# Reading the interface between a minibinder and RimP

The target was an N-terminal domain-containing protein of the ribosome maturation factor RimP family, from Mycoplasmatota; its sequence may cover only one domain. The site combined an exposed strand, a neighbouring helix and loops rich in acidic residues.

Target sequence: MDYKKMLIDHFGNVIISAKLTNSFGNTFEVVVNYTDLNDVEDISRKISDFLDTQEWFNDEYTLEVLSKGEDLEIRFEQIGDFINNDVKVTFSKSFNGNEFIIAKILENLNDEIKFLWNQKGNIRKILIPKSEIKKIEKYIKF

Starting minibinder, 89 residues: SPVDWEEVFKNPPKGFRNGEFTPEEILRILRKAKEHLERRGRTGAMPLRARRNKKDPNKIFVSFYSPIPGGFRRPVLPVDLRSPSERNQ

Modelled complex:
């Protein structure tokens, strides 16, 4: 059975891939073209409901739905999408003795980025040249 | 790096303590998720939250943060709290 075609016929091109693995328990793995957790959860519910109508999918199978992979790095041209988000800024050299900081993006300028930085309770607005930034990454807090 | 499941069971993430689940249910959900992730070799997938399905309250959708090279993914795993015999009644 072409599982990808079956799911695309029902859900459209949000379905990137679908495969059945039989190694250590039957897992039906579906990759979807969403990155937001609420969207992934919503489509997971719909896929689960659809699979419940399928004769081949029974209690021996486990569904696993995965978002597409996300790059952690935020490119300079993407900064506008992350205004007011906390990010990890890694410096080409150090900044005030720091190899990196966690800071909120306030403003994207031509040659600089303005951040709100909480230096152990000392909240500062700082302006950092793009030339001094090695990379900016999404900050994942657990 | 592998998730510290001993710590996860001892102190479940906030997304599991949202009023939808008893403490016993939280532990059962986490145990089922851990067993699945271990079979799949996803030792770095960190559990984030669980949501009960409105259509079938025995189905629980468990979400994770899973690192991959250069990035991450968000796996979602449906877990059924009923035993196999309870599901077949």
């Amino acid at each position: 059975m072409d599982y990808k075609k079956m799911l695309i016929d029902h859900f459209g091109n949000v379905i990137i891939s679908a495969k059945l693995t039989n190694s250590f328990g039957n897992t039906f793995e579906v990759v979807v073209n969403y990155t937001d957790l609420n969207d992934v959860e919503d489509i997971s519910r719909k896929i689960s409901d659809f699979l419940d109508t399928q004769e081949w999918f029974n209690d021996e199978y486990t569904l696993e739905v995965l978002s597409k992979g996300e790059d952690l790095e935020i490119r300079f041209e993407q900064i506008g999408d992350f205004i007011n988000n906390d990010v990890k800024v890694t410096f080409s050299k150090s900044f005030n003795g720091n190899e990196f900081i966690i800071a909120k993006i306030l403003e994207n300028l031509n040659d600089e980025i303005k951040f709100l930085w909480n230096q152990k309770g000392n909240i500062r607005k700082i302006l950092i040249p793009k030339s001094e930034i090695k990379k900016i990454e999404k900050y994942i807090k657990f | 790096s592998p998730v510290d499941w001993e710590e996860v069971f001892k102190n479940p993430p906030k997304g599991f303590r949202n009023g939808e689940f008893t403490p016993e249910e939280i532990l059962r959900i986490l145990r089922k998720a851990k067993e699945h992730l271990e079979r799949r070799g996803r030792t770095g997938a960190m559990p984030l939250r669980a949501r009960r399905n409105k259509k079938d309250p025995n189905k629980i959708f468990v979400s994770f943060y899973s690192p991959i090279p250069g990035g991450f993914r968000r796996p979602v795993l449906p877990v059924d709290l009923r035993s196999p015999s309870e599901r077949n009644q």

All structures and outcomes here were computed, so each verdict reflects a prediction and not a measured affinity. A script made each variant by editing the running best, against which it was then compared.

## The third strand and second helix

G71Q+L77K, both in the binder's third strand, was predicted to be strongly deleterious. Gly71 had only grazed the target's Glu70 and Leu72, and Leu77 its Thr62 and Leu63. The variant could not be placed reliably on the target, so there were no new contacts to explain the loss or separate the edits. Both were discarded.

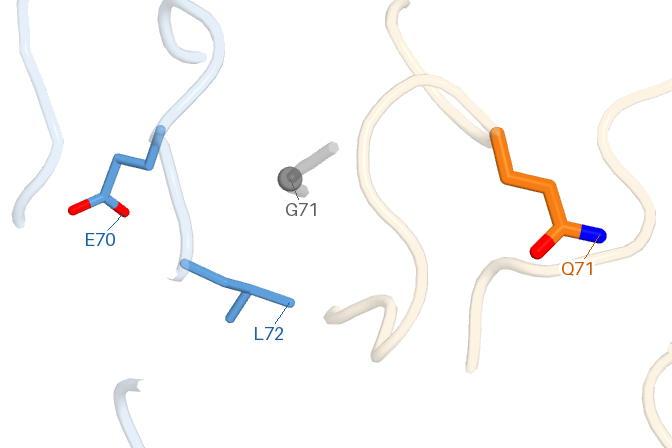
G71Q near target Glu70 and Leu72, with the variant laid onto the earlier pose; the old side chain is gray, the new one orange and target residues blue. Each close-up shows one of several predicted models, with close polar atoms joined by dashes; a bond that most other predictions lack is treated as absent in the text.

P78E, further along that strand, was predicted to strengthen binding and became the running best. Pro78 had rested against the target's Leu63. Glu78 formed a backbone hydrogen bond with that residue and also bonded to target Ser48, which lost its bond to binder Lys59. Proline has no backbone NH to donate, so replacing it plausibly let the strands pair further.

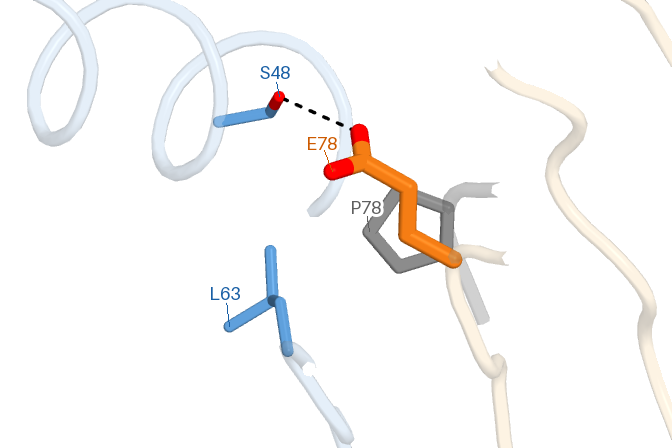
P78E with target Ser48 and Leu63.

R40F, in the second helix, was predicted to be neutral and was not kept. Arg40 had formed salt bridges with the target's Glu29 and Glu64. Phenylalanine gave these up, stayed against target Thr27 and reached target Phe24, so aromatic packing may have offset the lost charge pairing.

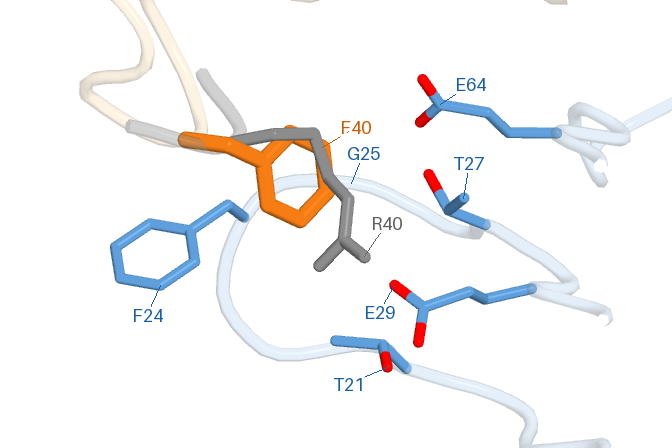
R40F with target Phe24, Thr27, Glu29 and Glu64.

S63L+E78S, in the second and third strands, came out behind in the prediction. Leu63 of the binder touched target Leu37, as serine had. Ser78 preserved the backbone pairing but lost the hydrogen bond to target Ser48. That suggested the glutamate side chain had value of its own, although the added bulk at position 63 could also have been responsible.

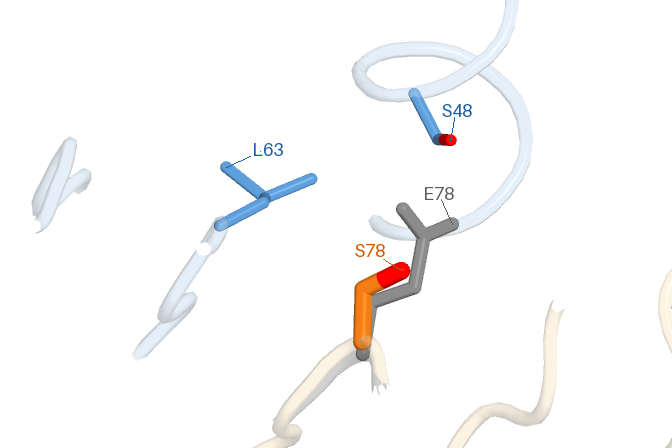
E78S with target Ser48 and Leu63.

P13L+R73M left predicted affinity about the same and was set aside. Binder position 13, in a loop, made no lasting contact with either side chain. In the third strand, Met73 settled against target Leu66, which arginine had only brushed, but the closer packing brought no evident gain.

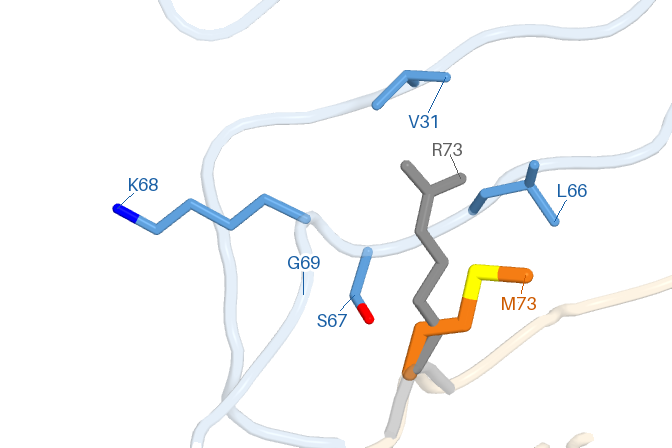
R73M with target Val31 and Leu66 through Gly69.

D56N+R74L was predicted to be beneficial, and both edits joined P78E in the running best. In the third strand, Arg74 had formed a salt bridge with target Glu70 and a hydrogen bond to the backbone of target Thr35. Leu74 lost these while keeping the packing against target Leu37 and the backbone bonds to target Ser67.

In a binder loop, Asn56 came just within reach of target Asp52, where aspartate had made no stable contact. Removing a negative charge near an acidic surface may have helped, as may placing leucine beside leucine, but neither edit was tested alone.

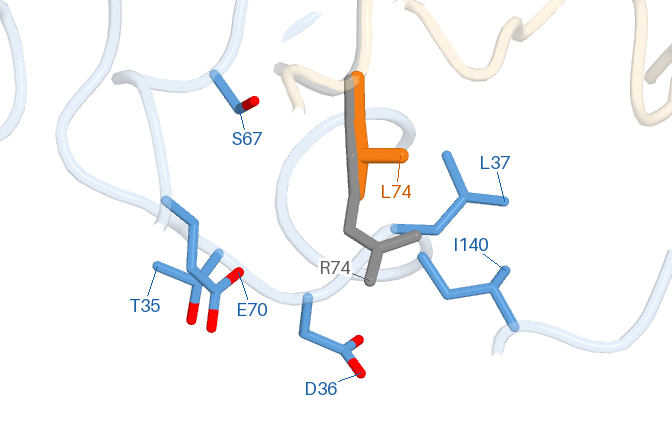
R74L with target Thr35, Leu37, Ser67 and Glu70.

H36Y+L74H came out level in the prediction and was not adopted. In the second helix, Tyr36 retained histidine's contacts with the target's Thr27 and Thr62 and its hydrogen bond to Glu64. His74 likewise preserved leucine's contacts with target Leu37 and Ser67, so both replacements appeared to do the existing jobs.

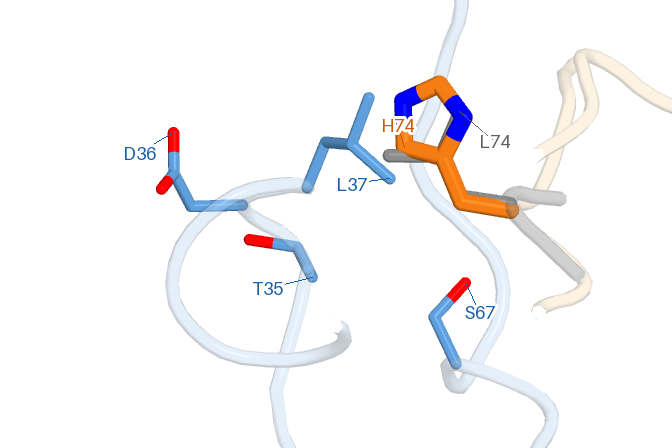
L74H with target Thr35, Asp36, Leu37 and Ser67.

R40V was also predicted to be neutral, leaving arginine in place. The short valine lost the salt bridges to target Glu29 and Glu64 and scarcely reached target Thr27. With no aromatic packing to compensate this time, the simpler reading of both edits at position 40 was that its salt bridges added little, perhaps because binder Arg42 engaged the same glutamates.

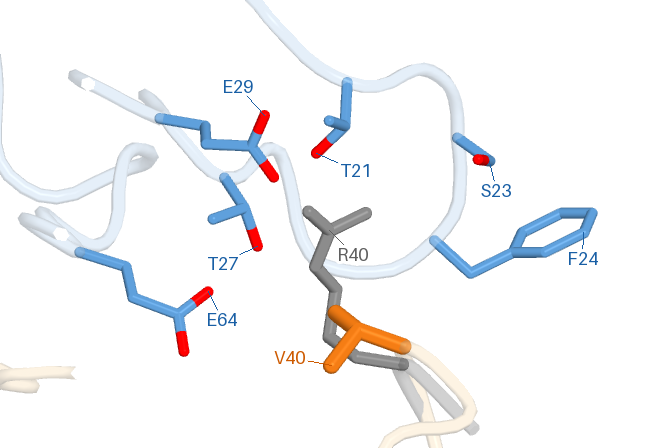
R40V with target Thr27, Glu29 and Glu64.

## The sheet against the target's loops and helix

F72Q, in the third strand, made little difference to predicted affinity and was not kept. Phe72 had lain against the target's Glu70, Leu72 and Ile140, with a backbone hydrogen bond to Glu70, whereas Gln72 held no persistent contact. Binder Asn53 gained a hydrogen bond to target Asp49, but the contacts did not really explain why so much could be lost without cost.

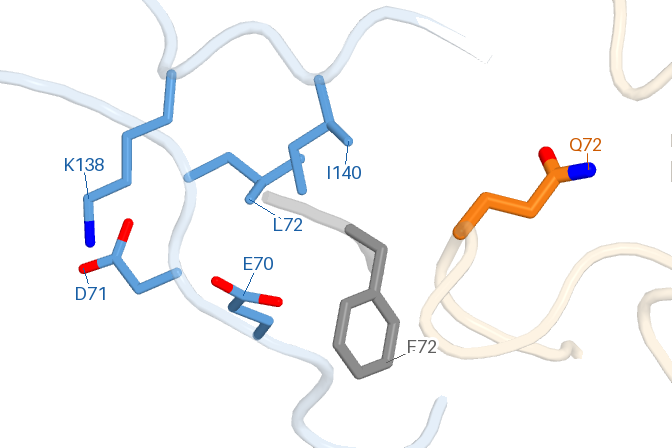
F72Q with target Glu70, Leu72 and Ile140.

R51Y, in the first strand, was neutral in the prediction, so the running best stood. Arg51 had made a hydrogen bond to target Asn38 and a salt bridge with target Glu41. Tyrosine stayed against Glu41 and bonded to its backbone, apparently a fair exchange of polar contacts.

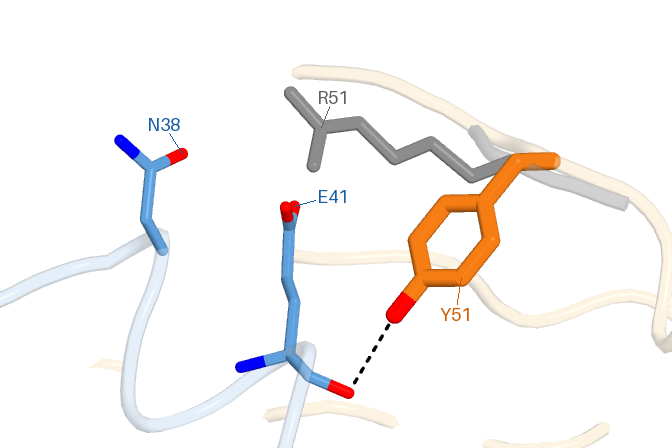
R51Y with target Asn38 and Glu41.

With L48R, in the same strand, predicted affinity fell. Both leucine and arginine touched the target's Phe142, so no missing contact accounted for the drop. One possibility was that a nonpolar side chain suited this aromatic neighbour better than a charged one, which is costly to shield from water.

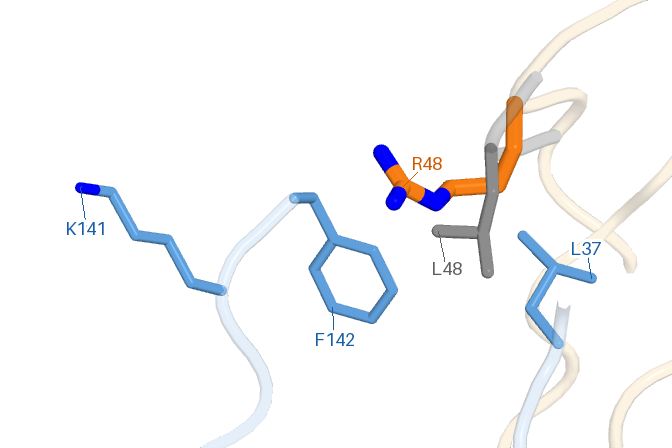
L48R with target Leu37, Lys141 and Phe142.

F72M+R87N was predicted to weaken binding and was dropped. Met72 lost phenylalanine's packing and backbone bond, and only skimmed target Ser67, Lys68 and Gly69. In the third helix, Asn87 lost arginine's contact with target Asp59. Since glutamine had been tolerated at position 72, suspicion fell partly on the loss of a positive charge near that aspartate, though methionine or the combination could also have been the cause.

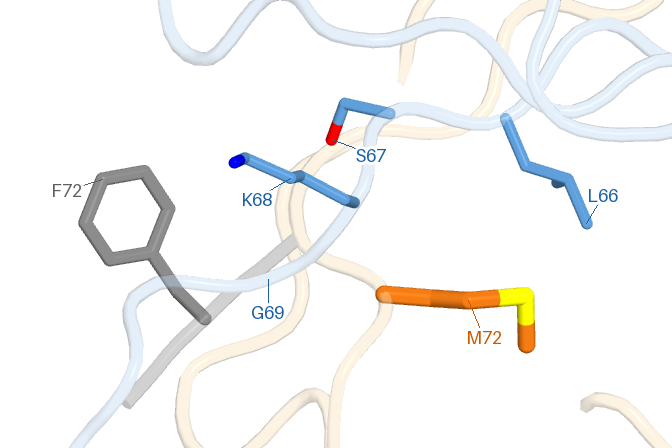
F72M near target Leu66 through Gly69, with the old binder laid onto the new pose.

## Along the paired strands and their flanks

P75L, in the third strand, came out ahead in the prediction and was carried into the running best. Pro75 had touched target Leu66; leucine reached both Glu64 and Leu66, and binder Arg73 also gained contact with Leu66. Alternate residues of a strand point the same way, so the longer nonpolar side chain probably covered that face of the target strand more fully. Unlike at position 78, no new backbone bond appeared.

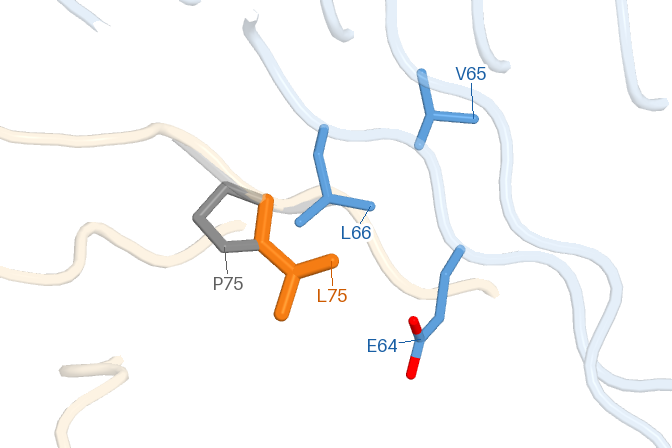
P75L with target Glu64, Val65 and Leu66.

H36N, in the second helix, left predicted affinity essentially unchanged and was not retained. Asparagine lost histidine's hydrogen bond to target Glu64 and its packing against target Thr27, keeping only a faint touch on Thr62. As at position 40, the contacts from this helix seemed individually dispensable.

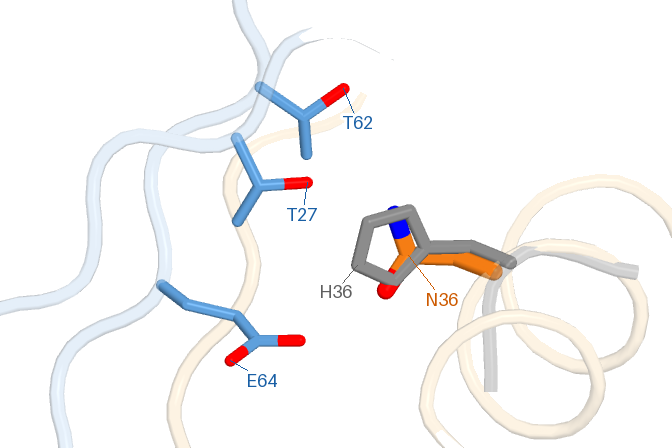
H36N with target Thr27, Thr62 and Glu64.

G71H was predicted to be neutral, and glycine stayed. Histidine leaned against the target's Glu70 and Asp71, which glycine had hardly reached. Position 71 therefore had room for a side chain, hinting that the earlier G71Q+L77K setback owed more to Lys77, although histidine was an imperfect stand-in for glutamine.

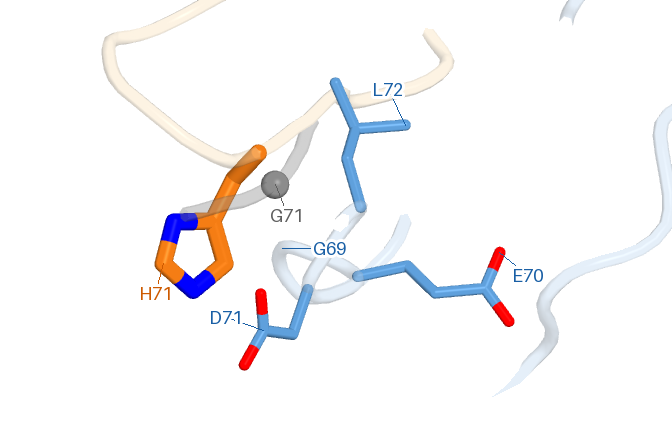
G71H with target Gly69, Glu70, Asp71 and Leu72.

L74Y drew level with the running best in the prediction and did not replace it. Tyrosine kept the packing against target Leu37 and the backbone bonds to target Ser67. Arginine, leucine and histidine had all done the same, suggesting that this position's role depended little on a particular side chain.

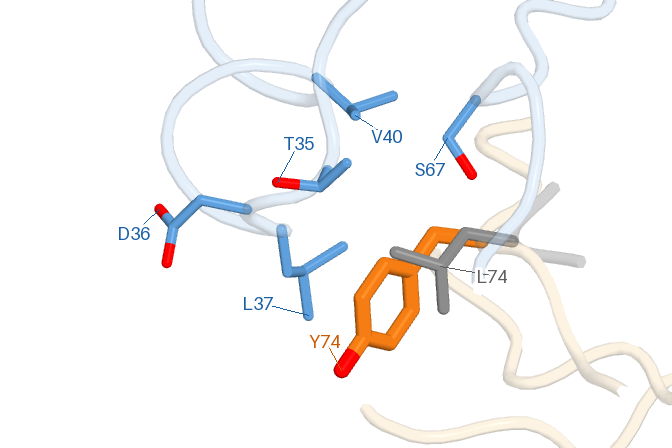
L74Y with target Asp36, Leu37, Val40 and Ser67.

R49Y, in the first strand, had no clear effect on predicted binding and was left out. Arginine's hydrogen bond to target Asn38 and salt bridge with target Glu41 gave way to tyrosine packing against Glu41, while contact with target Leu37 remained. As at position 51, a large ring seemed able to substitute for charge pairing on this helix.

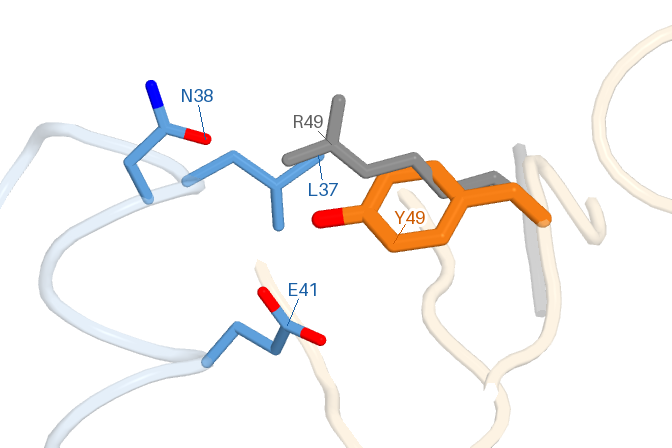
R49Y with target Leu37, Asn38 and Glu41.

## The whole interface

The best design overall carried D56N+R74L+P75L+P78E. It came out far ahead of the start in the prediction, with a confidently modelled interface.

Final sequence: SPVDWEEVFKNPPKGFRNGEFTPEEILRILRKAKEHLERRGRTGAMPLRARRNKKNPNKIFVSFYSPIPGGFRLLVLEVDLRSPSERNQ

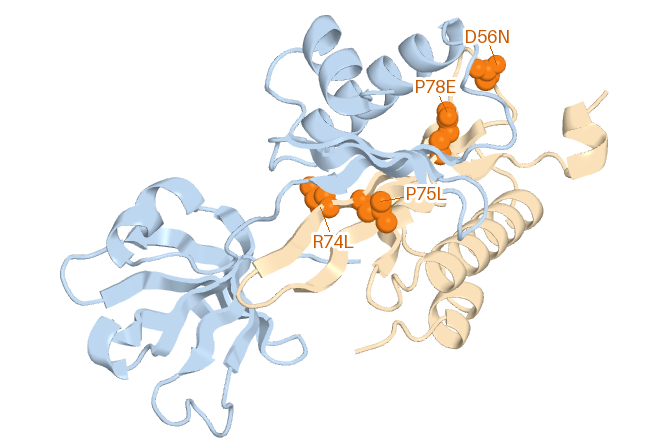
The final complex, with the target pale blue, the binder pale orange and side chains that differ from the start as orange spheres.

The predictions favored a binder whose third strand paired with the target's backbone, through positions 74, 76 and 78 opposite target Ser67, Val65 and Leu63. Along that strand they preferred leucine to proline at 75, covering target Glu64 and Leu66, and glutamate at 78, within hydrogen-bonding reach of target Ser48. Leucine, histidine and tyrosine all served at 74, and the gain from leucine there came together with an uncharged asparagine at 56.

Binder Phe61 and Val76 lay against the target helix, and Met46 and Tyr65 against target Phe142, though none of these was varied. The binder's polar contacts at 36, 40, 49 and 51 were each replaceable.

The predictions argued against proline at 75 or 78 and against arginine in place of the nonpolar Leu48. More tentatively, because the evidence came from paired edits, they favored keeping leucine at 77, a small side chain at 63 and arginine at 87.